Researcher: The target is a putative sensory transduction regulator from Thermus.

Target sequence: MTETWIQPLTREHVREILEGLDLKVLTDPDGDPMVILADERVKALAFAAFAVSPGQVLSYIAQVQGAPDWPEEEALRRVNAWNAERRWPRAFLRKGRIHLDYHWDLEEGIHPALLRSLLFNALAGTVHFLLWLEGLEA

Starting nanobody, numbered sequentially: QVQLQESGGGLVQAGGSLRLSCAASGSNISKLVVGWYRQAPGKQREFVAISFKDFTGYAGSVKGRFTISRDNAKNTVYLQMNSLEPEDTAVYYCNVFRKYDDYWGQGTQVTVSA

Folding the sequences together gives this model.
Amino acid sequence: MTETWIQPLTREHVREILEGLDLKVLTDPDGDPMVILADERVKALAFAAFAVSPGQVLSYIAQVQGAPDWPEEEALRRVNAWNAERRWPRAFLRKGRIHLDYHWDLEEGIHPALLRSLLFNALAGTVHFLLWLEGLEA
Amino acid sequence: QVQLQESGGGLVQAGGSLRLSCAASGSNISKLVVGWYRQAPGKQREFVAISFKDFTGYAGSVKGRFTISRDNAKNTVYLQMNSLEPEDTAVYYCNVFRKYDDYWGQGTQVTVSA
């Protein structure tokens, strides 16, 4: 069975994959698919959205809520440690809040299997970040 | 631009109740993640409660005592605070966000006397 190359990527391609992962898919104020990522073992959670730009950049953007309220320097040290040890998602502090993101230039399209892997890896990496942040995984 | 205005703070005795309000303008809160945070003197700002659609989440220190809700018709978010303790004394801030953007109110003072 041959899967069809995706070009151009649309929100609906992303939404369909997220629904196939048995996630409750919400819609953010921009009309983009959004999910809430949580784990019962940790207090922090993430509000994660996927956007497709007119230039065919797929953007994963998540904001972490309920993380410990560290001083700025401590928070910066922690996000730097994550980035030094992990390939994705990128972690950073913006206006006092921890964000995670990851972006892909898909101007030339993408195979559906790779798209599923990108989405899963961003989401799984985010859950890993939440556990890591609270000391439950290395 | 989203603008937020908190109200309903004040002085209350321990064991009492208050309801905080956050009126929003410039965007429809039914589509936003909305939350409450607080900052006590000399402390970092801390998470209190968050709501998006049917999802709600609470800090452990307030779970069971505080309830976040919204009235979409009035474009307003509420925080019902029951069984107040002196440790709840803080400036309470309303927050909404999406992706990289955060919007905050000016805060409302809550003081709980012993």

Modeller: All structures and binding changes here are computed, not measured.

Researcher: What does the first trial, F52S+N95D+D101L, do to the nanobody?

Modeller: It is predicted to impair binding. In CDR2, F52 rests against target L26 and M34, whereas serine only grazes L26. In CDR3, N95D gives up a hydrogen bond to target R97. L101 gains contact with R97 and a backbone hydrogen bond to target R94, but the pose shifts. Losing aromatic surface may be costly, though no single substitution can be blamed.

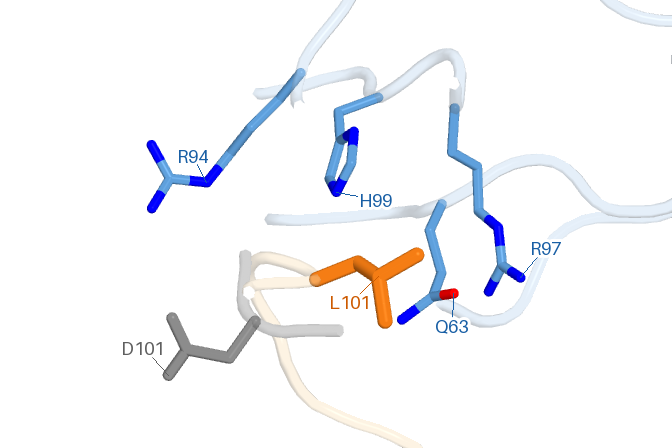
Binder D101L near target Q63, R94, R97 and H99, with the old side chain gray, the new one orange and target residues blue. Only one of the repeated predictions is pictured each time, with dashes for its possible hydrogen bonds; the description keeps to bonds found in a majority of the models.

Researcher: What about K99R, in CDR3?

Modeller: That is a poorer predicted binder. The lysine forms salt bridges with target D28, D30 and D32 and lies against I61. With arginine, no reliable pose emerges. Positive charge alone seems insufficient, perhaps because the broader guanidinium group fits this acidic cluster less well.

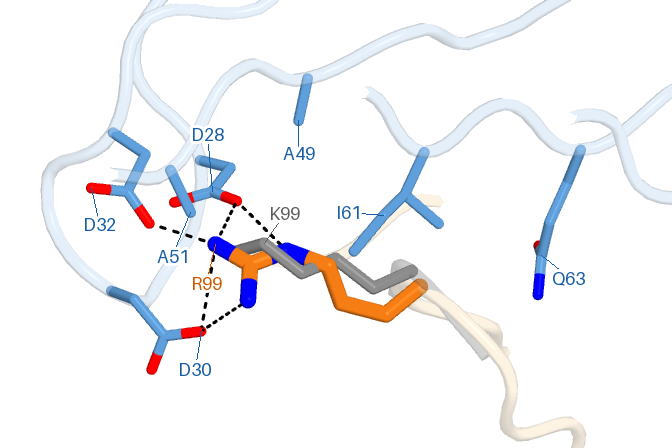
Binder K99R with target D28, D30, D32, A49, A51, I61 and Q63.

Researcher: And I50R, in CDR2?

Modeller: It is predicted to be severely damaging. Isoleucine nestles against target F47 and Q65, while the arginine variant cannot be placed with confidence. This partly hydrophobic spot probably needs a compact side chain.

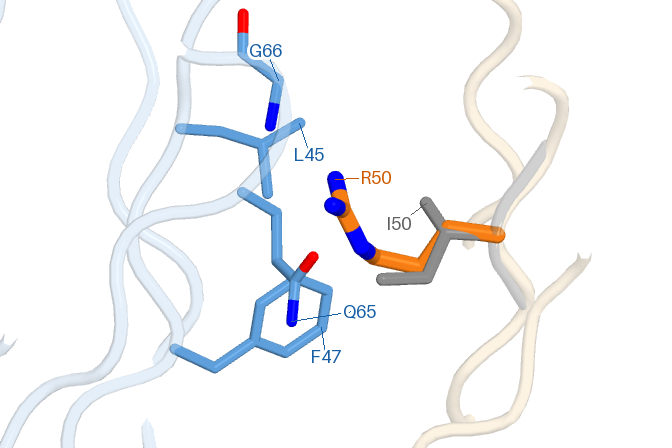
Binder I50R, overlaid on the earlier design's pose, with target L45, F47, Q65 and G66.

Researcher: How does K53E fare in the same loop?

Modeller: It is predicted to improve binding, and joins the incumbent, the best design so far. Lysine only brushes target L26 and T27, whereas glutamate forms a salt bridge with target K24. Reversing the charge plausibly suits that positive neighbour, although contacts also change elsewhere.

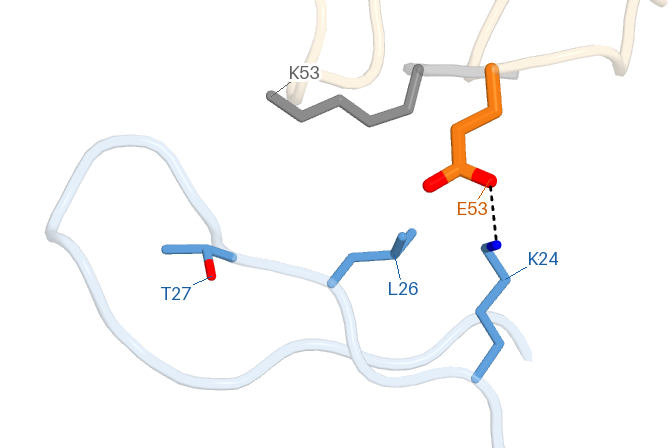
Binder K53E with target K24, L26 and T27.

Researcher: What happens when V33P+D54E+D102E is added?

Modeller: The result is a far better predicted binder and becomes the incumbent. In CDR1, valine touches target M34 at this stage, while proline meets target F47. D54 has no lasting contact, but the longer E54 reaches target K24, taking over the salt bridge from E53. In CDR3, E102 keeps the aspartate's salt bridge to target R97 but drops its hydrogen bond to Q63. Longer acids and a more rigid CDR1 could each help, but their effects cannot be separated.

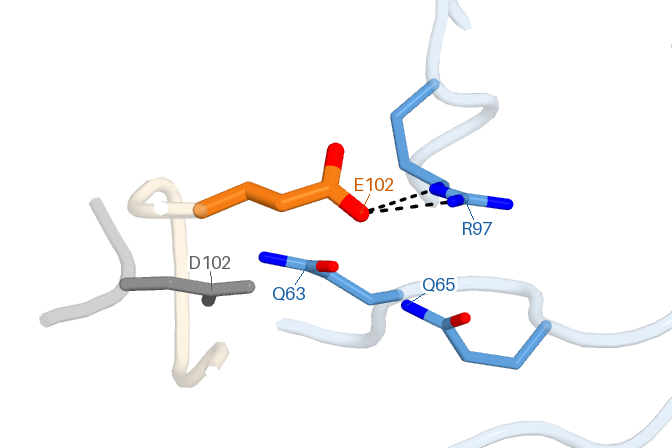
Binder D102E with target Q63, Q65 and R97.

Researcher: What does Y100W do in CDR3?

Modeller: Predicted binding is greatly impaired. Tyrosine sits against target I61, F92, R94 and D101, and hydrogen bonds to target D101 and H103. Tryptophan keeps the backbone bond to R94 and touches S59, I61 and H103, but loses those other hydrogen bonds and the F92 contact. The site appears to want a ring tipped with a hydroxyl.

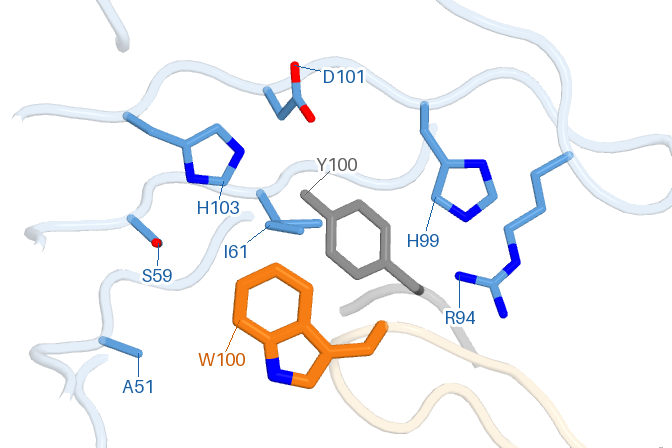
Binder Y100W with target A51, S59, I61, R94, H99, D101 and H103.

Researcher: And F97L, also in CDR3?

Modeller: Leucine is predicted to be damaging. Phenylalanine covers target F47, Q63 and Q65, while leucine keeps the first two and trades Q65 for R97. Some framework contacts also disappear. A broad, flat ring probably fills this surface better.

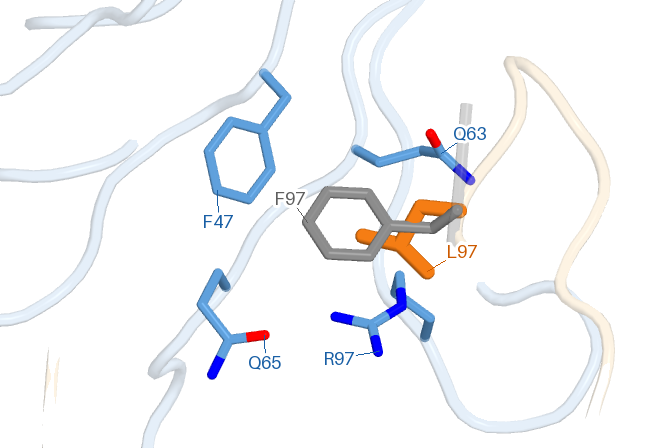
Binder F97L with target F47, Q63, Q65 and R97.

Researcher: What comes of K99D?

Modeller: It is a much poorer predicted binder. Besides bridging to target D28, D30 and D32, the incumbent's lysine lies along A49 and I61, and its backbone bonds to Q63. Aspartate yields no dependable pose. A short acid would likely be repelled by the cluster and miss the nonpolar contacts. Given the arginine result, both charge and shape seem to matter.

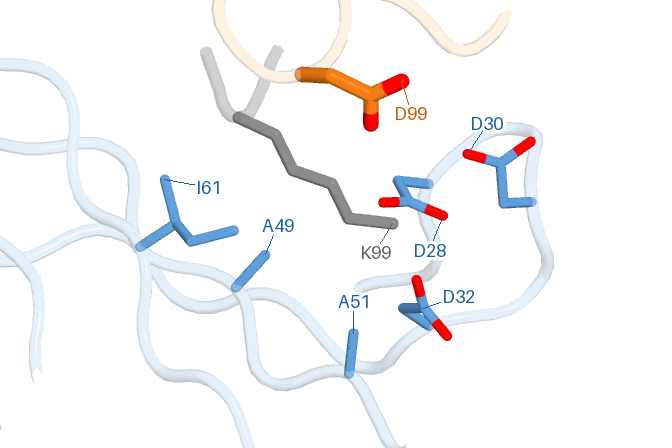
Binder K99D with target D28, D30, D32, A49, A51 and I61.

Researcher: How about I50Y?

Modeller: The substitution is predicted to impair binding severely. Tyrosine keeps isoleucine's contact with target F47 but exchanges Q65 for L45. Binder F55 loses its own contact with L45, and framework Q44 loses a hydrogen bond to the backbone of target D69. As with arginine, extra bulk may be the trouble.

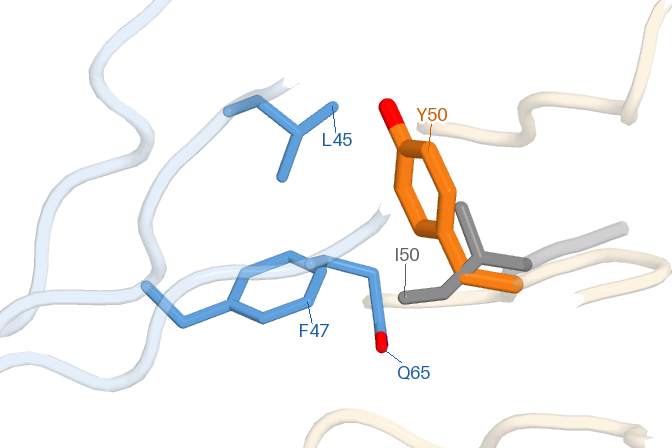
Binder I50Y with target L45, F47 and Q65.

Researcher: What does G57S do in CDR2?

Modeller: It is predicted to be advantageous and is carried forward. Glycine has no persistent target contact, and serine only skims target L45. That hardly explains the gain, though serine might steady the backbone.

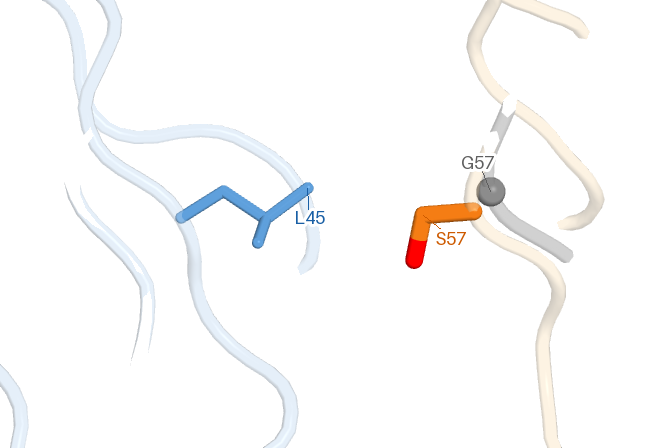
Binder G57S with target L45.

Researcher: And L32R, in CDR1?

Modeller: Here the prediction is a much poorer binder. Leucine and arginine both lean on target P29, so the local contact offers no explanation. Elsewhere, binder R98 loses its salt bridge to target D28, F52 leaves target F47, and E102 loses a hydrogen bond to target Q65. The new arginine might be interfering with R98.

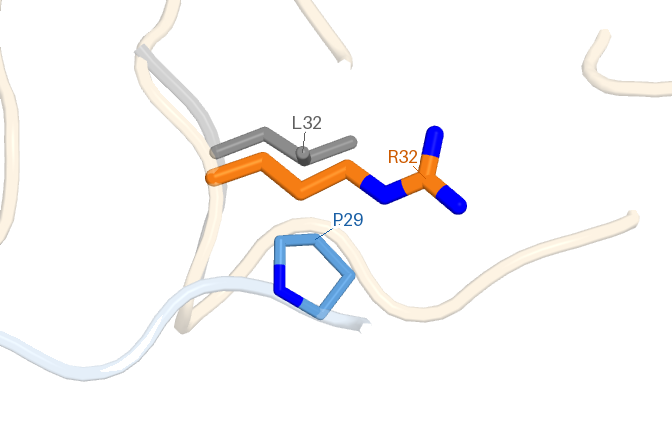
Binder L32R with target P29.

Researcher: What about K31L+L32Y+R98G?

Modeller: The combination is predicted to be tolerated, with about the same binding, so the incumbent stays. K31 contacts target P29, while leucine only brushes T27 through P29. Y32 preserves the P29 contact. In CDR3, glycine gives up arginine's contact with P29 and its salt bridges to target D28 and D30, but makes a backbone hydrogen bond to Q63. Those bridges seem dispensable, at least in this combination.

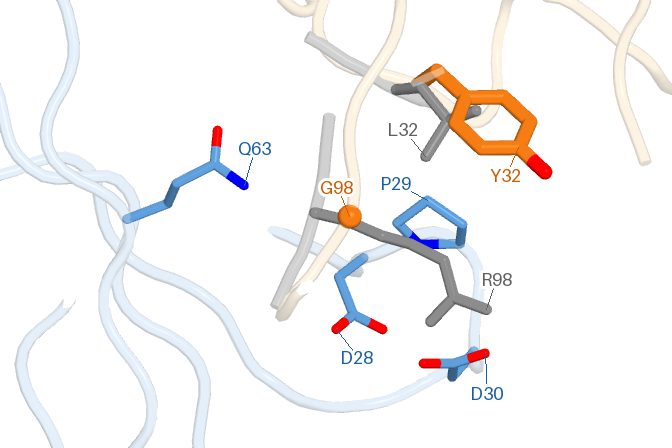
Binder R98G and L32Y with target D28, P29, D30 and Q63.

Researcher: What does I50Y do now that the incumbent carries S57?

Modeller: Again it is predicted to be strongly damaging. Tyrosine still touches target L45 and F47 where isoleucine touches F47 and Q65. Framework Q44 and F47 lose their contacts with target D69 and G66, respectively. The repeat supports a size limit at position 50.

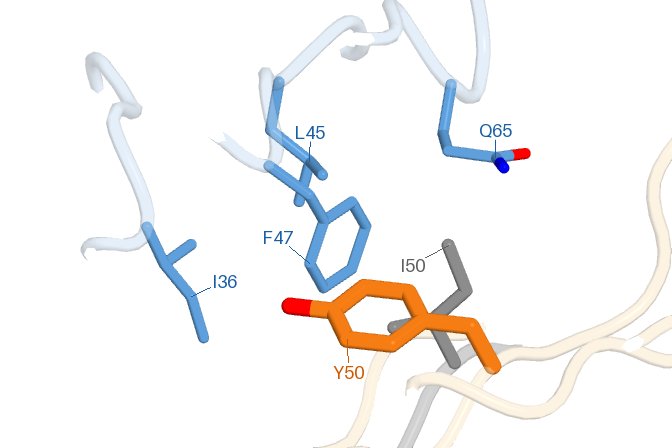
Binder I50Y with target I36, L45, F47 and Q65.

Researcher: How does L32R+R98N+D101E turn out?

Modeller: It is predicted to improve binding and replaces the incumbent. R32 stays against target P29, as leucine does. N98 trades arginine's salt bridges to target D28 and D30 for a hydrogen bond to D28, and lies against D28 and P29. Binder E101 keeps the aspartate's backbone bond to target Q63. Since L32R alone is strongly unfavorable, its effect appears to depend on context. Removing R98 might relieve repulsion between the arginines, but neither R98N nor D101E is isolated.

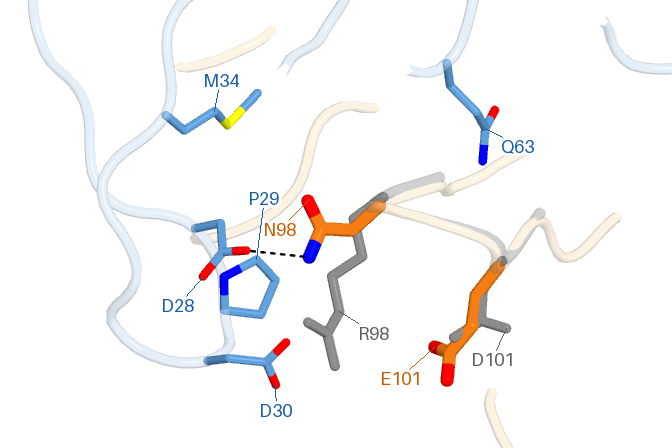
Binder R98N and D101E with target D28, P29, D30, M34 and Q63.

Researcher: And F97T?

Modeller: Threonine gives a poorer predicted binder. It touches and hydrogen bonds to target Q63, but abandons the ring's contacts with target F47 and Q65. Binder E101 and E102 also lose their hydrogen bonds to Q63 and Q65, respectively. As with leucine, a smaller side chain seems unable to replace the aromatic surface.

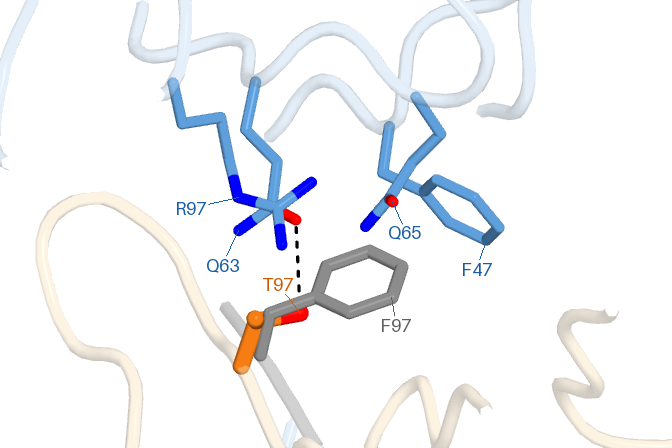
Binder F97T with target F47, Q63, Q65 and R97.

Researcher: Which design is best overall?

Modeller: The incumbent carrying L32R+V33P+K53E+D54E+G57S+R98N+D101E+D102E. It is a far better predicted binder than the starting nanobody, and its interface is modelled with confidence.

Its sequence is: QVQLQESGGGLVQAGGSLRLSCAASGSNISKRPVGWYRQAPGKQREFVAISFEEFTSYAGSVKGRFTISRDNAKNTVYLQMNSLEPEDTAVYYCNVFNKYEEYWGQGTQVTVSA

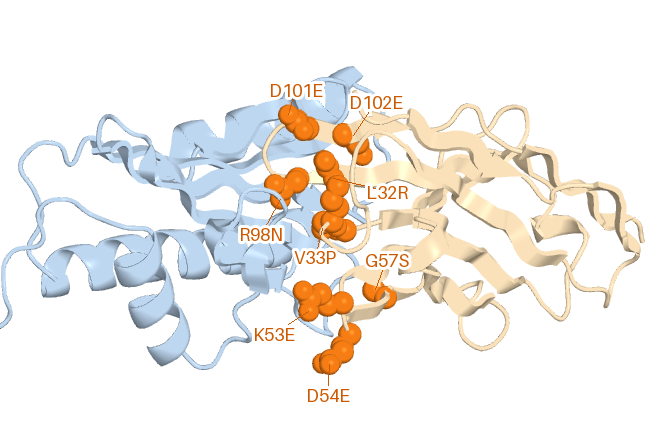
The whole final complex, with the target pale blue, the binder pale orange and side chains that differ from the start as orange spheres.

Researcher: What does this target want from a binder?

Modeller: The predictions favor a CDR3 with phenylalanine at 97 across target F47, Q63 and Q65, lysine at 99 in the target's acidic cluster, and tyrosine at 100 bonding to target D101 and H103. In CDR2, they favor a compact isoleucine at 50, serine over glycine at 57, and an acid at 53 or 54 within reach of target K24.

With less direct evidence, the modelled interface also relies on binder F52 and F55 covering the hydrophobic target residues L26, M34, I36 and L45, on P33 meeting target F47, and on E102 pairing with target R97. Framework Y37 adds hydrogen bonds to target Q65 and R97.

The predictions argue against bulky residues at 50, smaller side chains at 97, arginine or aspartate at 99, and tryptophan at 100. Arginine at 32 is disfavored on its own, and appears in an improved design only alongside N98 and E101.